Q: How can an antibody cover a greasy loop while also accommodating the arginines and aspartates around it? That is the problem at this site on a DUF3617 family protein from the Rhizobium/Agrobacterium group.

Target: MKCCLYTAIALTYLGITGAAFADETPFLQSLAGDWIGGGMMKRSTSSSPINLDCNFKTQASGEALSMKGTCRGMIVITRAVSASIKANGTQYAGTYIGPSGGISGLQGKRSGEAINLAVRWSRVINGDRSATMTIQRVDANAIRIRTVDKDPTSGQQVVTSEINLRRD

Starting Fv: VH: QVQLKESGPGILQPSQTLSLTCSFSGFSEDDDIVQFSWIRQPSGKGLEWLAHISDEDEEYYNPSLKSRLKISKDTSNNQVFLKITSVDTADTATYYCVQSTKGYWGQGTSVTVSS VL: DIVLTQSPGSLAVSLGQRATISCRASESLNRGFSKWLHWYQQKPGQPPKLLIYRTSIRASGIPDRFSGSGSRTDFTLTINPVEADDVATYYCQQFHDEGFTFGAGTKLEIK

This is the structural model for those sequences.
């Protein structure tokens, strides 16, 4: 009876401790809502920036976050984007869908106020399929989404997109 | 130099399908993001938007005409297309191809639907 | 659908005077940091030409006697001073995610 009780307690303890008590739900809920803002994008690491105005809707459900947005620039530029990520502990995995409809992979983890994601583009962009994306909670009412890619000629890291959002 | 040239049938009969082609050129690599619209103008009247296509092939349509419209493009041949099904005399207008990103307009092509 | 209402439908202005054209939107055109209202000029027998974009920014080659202002639902195109070359119809235009709309136009004449 002592062995069965210790086994039950250990399984309960290991179950609790092993059930990934890194709970991302409060952080993800703080990102949910309707967002407005803008920033810039570059078509490539060597292009001039284009100013964008954006609207995003984000939804959090458990340890999952979905983001859907539309950005516009110049006289008429329309770009629809979406992302879906889910947490397992502090680790994140998901997908990004840009205006082309290609499915890009996202993997990374949260560090402090930022989810730092390695991007694997659906095709070669700026010389390879790699980039980084950061989803940062700037404060309770502000989010920054930033993408950095490597210029294939110079090897420099270039911010290819930065969108600053405020709660609508 | 940016150039847009519309072409179409000139005259067609009611119930036929109107097919329009826009041939474009002169877009520099600085204009990487290029989007197009079709806009029409009946003689002596105002401008009416018909359809828009993004650089990523997202299609947008005037809701009052959506069931009759199809926009498409063939970037390998530098062309944008519009089809309008089941035409009638109300479709008589000048049809413009527009590079919407920077607001460049073609000269337009006249279309008459004669009864 | 966003409705754009222009006024007046036509106006006649003496050379050297100010012309003012109004455009009212059925909902706010403020989006992000910008006000998404554009102005076009159409001279007789010509296609429309972009004058002003995002409320107040002149297109390339547009003289500074054309100016735009406004916010939310109320927008104004001002031509000062009016010159003979300005005989045209002027349209306001907006774009939102679901489509484009134009105002009905304002015809400017010289008296």

A: All effects on binding here are estimated from computed structures, and none has been tested experimentally. Numbering runs sequentially along each chain. Binder residues are marked heavy or light; the rest are the target's.

Q: What does light G32A do in CDR-L1?

A: It is predicted to boost binding greatly and becomes the baseline. Glycine only grazes target G37 and D53, whereas alanine rests against I36 and N55. The methyl may also settle the loop, since light R31 trades an unfavorable approach to R72 for a salt bridge with D168.

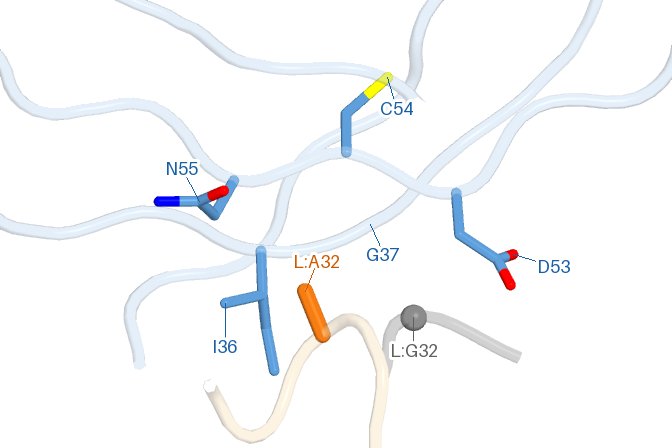
Light G32A near target I36 and N55, with the old residue gray, the new orange and the target's residues blue. Throughout, dashed lines are the polar contacts of just the one model drawn; a bond that most other predictions lack is treated as absent in the text.

Q: What about heavy S100T with light F33Y?

A: That design ranks far lower. Threonine keeps serine's contact with V76. Tyrosine hydrogen-bonds to N55 but gives up phenylalanine's packing against D53, C54 and T70. Its hydroxyl may displace the ring, though neither mutation is assessed alone.

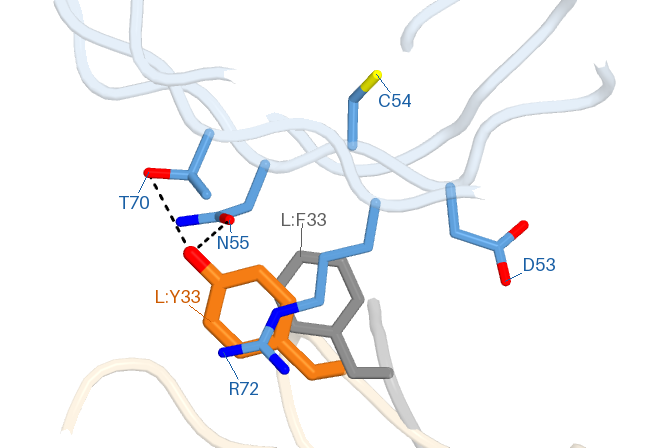
Light F33Y beside target D53, C54, N55, T70 and R72.

Q: And light F95E, in CDR-L3?

A: Predicted affinity decreases. Glutamate still touches V76 and gains hydrogen bonds to the I77 and T78 backbone, but the ring's packing against R72 and T78 disappears. Those bonds probably cannot repay the cost of burying a charge beside a hydrophobic loop.

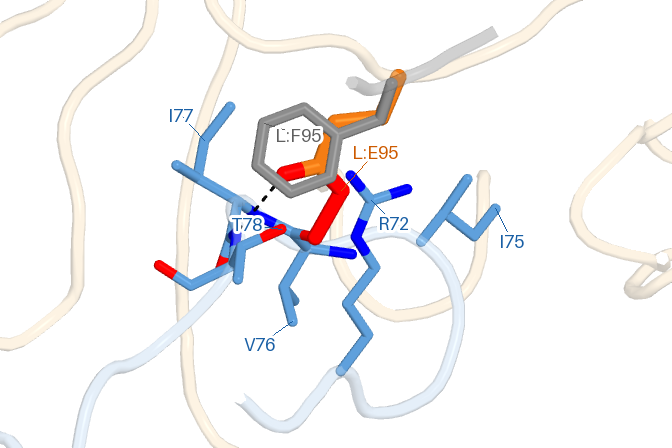
Light F95E with target R72, V76, I77 and T78.

Q: How do heavy D32W and D55S fare together?

A: They are predicted to be strongly deleterious. In the baseline, heavy D32 makes a backbone hydrogen bond with R43, and heavy D55 pairs with R79. Removing acids near arginines could be costly, but the new complex is too uncertain to interpret.

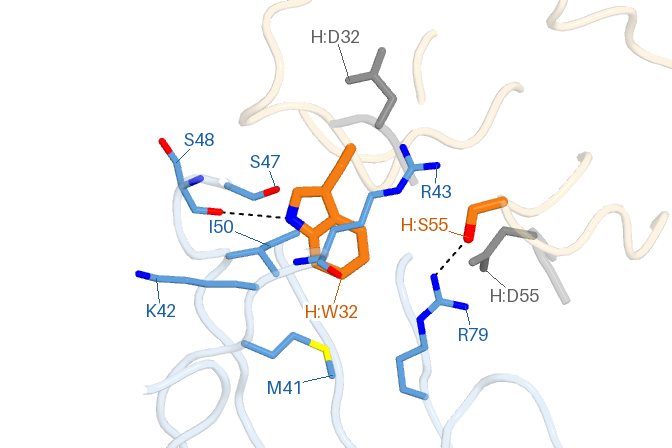
Heavy D32W and D55S with target M41, R43, I50 and R79.

Q: What happens with heavy E56L and light I57T?

A: This design is predicted to bind better, and both mutations carry forward. In CDR-H2, leucine forfeits glutamate's salt bridge to R79 but stays against target P99 and S100, where a nonpolar side chain may suit the proline ring. Light position 57 has no consistent target contact before or after, yet its contribution cannot be excluded.

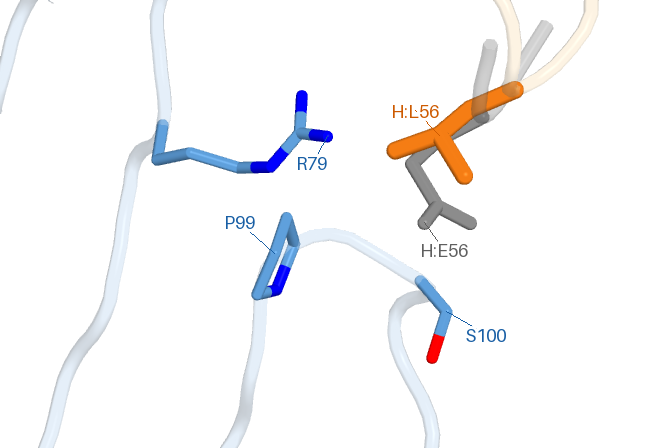
Heavy E56L near target R79, P99 and S100.

Q: And heavy T101S with light F95Q?

A: The pair is predicted to diminish binding sharply. In CDR-H3, threonine lies against M74 and I77, while serine merely brushes that loop. Glutamine retains V76 but loses phenylalanine's contacts with R72 and I75. Removing nonpolar surface from both chains may loosen their shared grip.

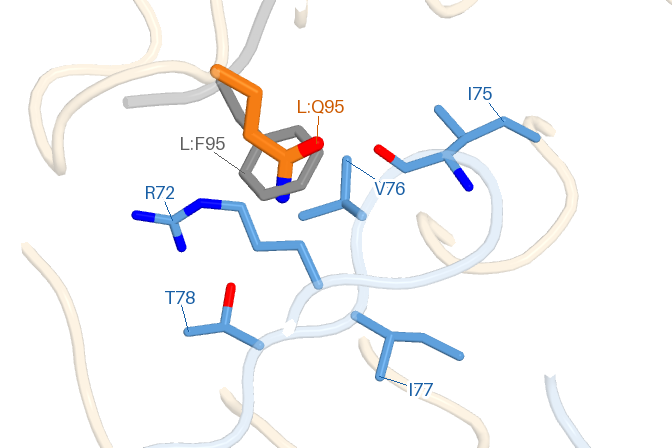
Light F95Q beside target R72, I75 and V76.

Q: Does heavy S100H change anything?

A: It is predicted to be neutral, so serine stays. Both side chains contact V76, and nearby heavy K102 loses its contact with M74. There seems to be room for a ring, but no net reward.

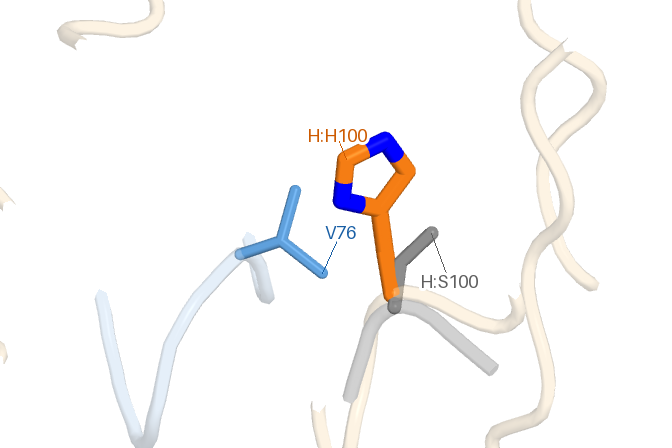
Heavy S100H next to target V76.

Q: What of heavy T101I with light F33D?

A: Predicted affinity decreases steeply. The model cannot place this binder reliably, so its new contacts are unknown. Isoleucine adds bulk where threonine meets M74 and I77. Aspartate replaces a ring lying against D53, C54, T70 and R72, and might be repelled by D53.

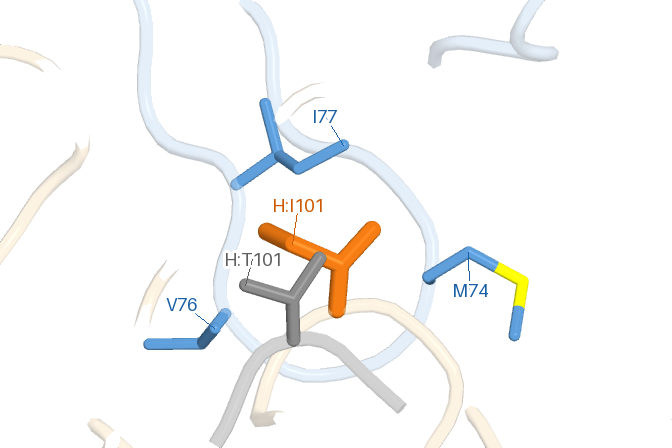
Heavy T101I with target M74, V76 and I77.

Q: How about heavy D31I and D32Y, in CDR-H1?

A: The design ranks lower. Both aspartates only skim R43. Isoleucine finds no lasting contact, tyrosine leans on R43, and heavy D30 gains a salt bridge to that arginine. Light F95 loses its packing against R72, but the contacts do not clearly explain the decline.

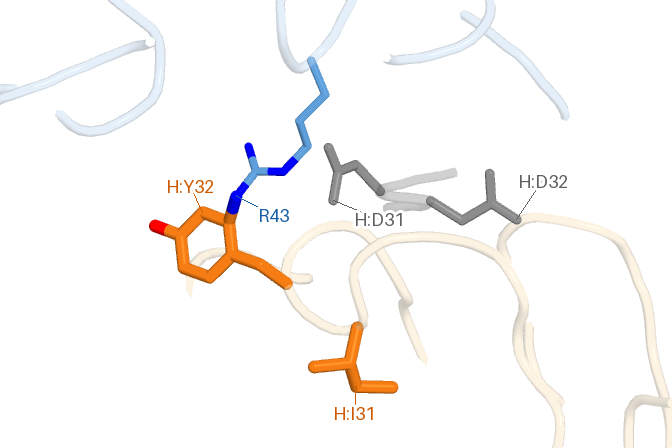
Heavy D31I and D32Y near target R43, with the old binder superposed on the new pose.

Q: What follows from light N30S and F33L?

A: This design is predicted to bind much worse. Serine loses asparagine's contact with N55, and leucine keeps only R72 among the ring's partners. Both side chains are smaller, so CDR-L1 probably covers the target's strands less completely.

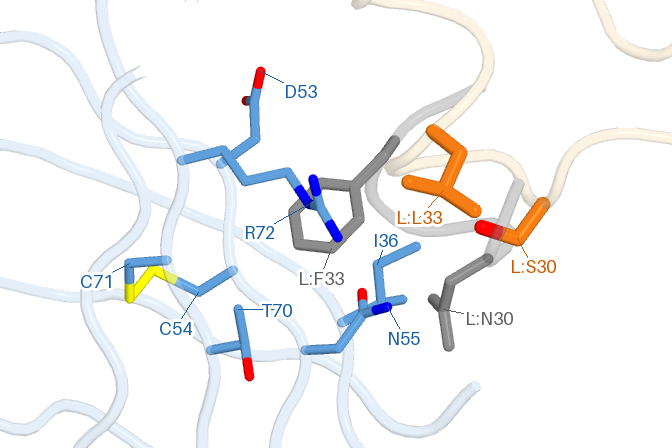
Light N30S and F33L with target D53, N55, T70 and R72.

Q: And heavy T101S with light L29D?

A: The combination is predicted to be beneficial and becomes the baseline. Leucine hardly reaches R72, whereas aspartate forms a salt bridge with it. Serine again loosens contact with M74 and I77. The new charge pair plausibly explains the gain, although no design isolates it.

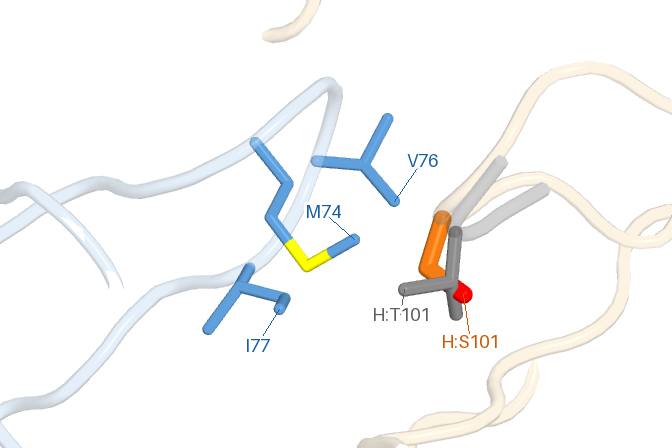
Heavy T101S beside target M74, V76 and I77.

Q: What does heavy D32Q do?

A: Predicted affinity is essentially unchanged, and aspartate stays. Glutamine turns a glancing contact with R43 into packing and hydrogen bonds. These may simply replace interactions with water, yielding little overall.

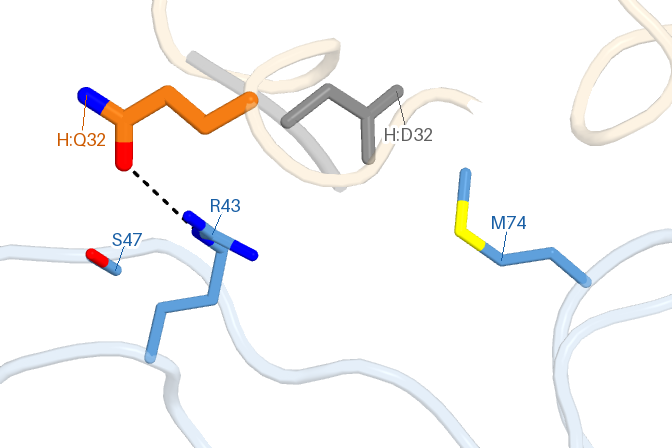
Heavy D32Q with target R43, S47 and M74.

Q: How does heavy K102E do with light F95Q?

A: The pair is predicted to diminish binding. Glutamate contacts M74 as lysine does, despite the reversed charge. Glutamine keeps V76 and adds hydrogen bonds with R72 and T78. Polar bonds may again substitute poorly for the ring, but the charge reversal could also matter.

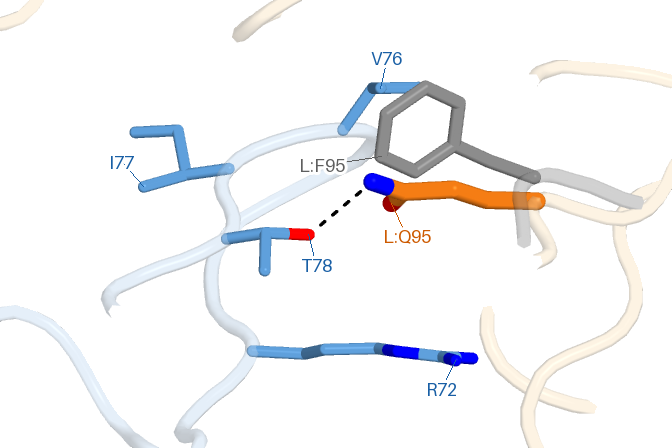
Light F95Q near target R72, V76 and T78.

Q: And light W36F with light F95V?

A: That design ranks lower. At framework position 36, phenylalanine preserves packing from R72 through I75 but lacks the indole NH that can hydrogen-bond to D53. Valine still touches V76, with less hydrophobic surface to offer. Either loss could contribute.

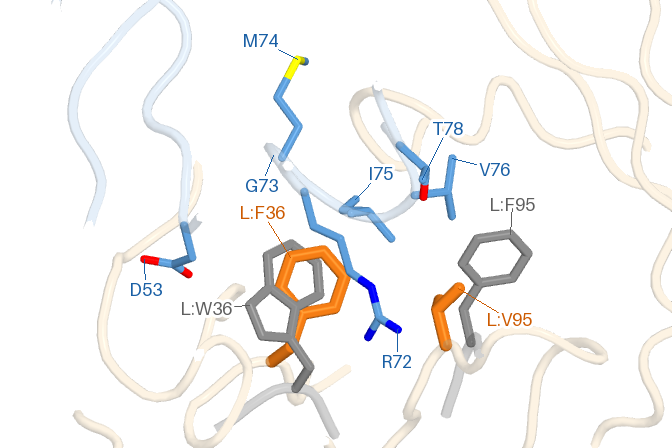
Light W36F and F95V with target D53, R72, I75 and V76.

Q: Which design is best overall?

A: The one carrying heavy E56L and T101S with light L29D, G32A and I57T. It ranks far higher than the start, and its interface is modeled with confidence.

Final Fv: VH: QVQLKESGPGILQPSQTLSLTCSFSGFSEDDDIVQFSWIRQPSGKGLEWLAHISDLDEEYYNPSLKSRLKISKDTSNNQVFLKITSVDTADTATYYCVQSSKGYWGQGTSVTVSS VL: DIVLTQSPGSLAVSLGQRATISCRASESDNRAFSKWLHWYQQKPGQPPKLLIYRTSTRASGIPDRFSGSGSRTDFTLTINPVEADDVATYYCQQFHDEGFTFGAGTKLEIK

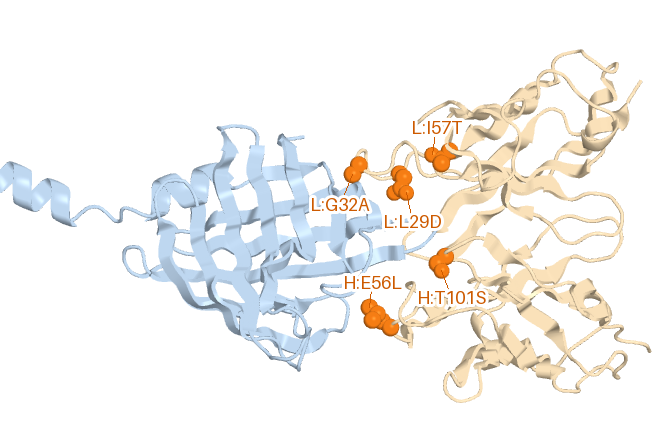
The final complex, with the target pale blue, the binder pale orange and side chains that differ from the start as orange spheres.

Q: So what does this target want from a binder?

A: The predictions favor a hydrophobic grip on the central loop: light W36, H38, L50 and Y53 around I75, and light F95 and F100 against V76. Over the strands, they favor alanine at light 32 and phenylalanine at light 33. Around these, the preferred design matches charges, pairing light D29 with R72, light R31 with D168, light R54 with D53 and heavy D55 with R79, while nonpolar heavy L56 covers P99.

They argue against an acid at light 95 and, less certainly because the mutations come in pairs, against otherwise replacing light F33, W36 or F95, or heavy D55. Heavy 100 tolerates histidine and heavy 32 glutamine, but extra hydrogen bonds alone do not ensure better predicted binding.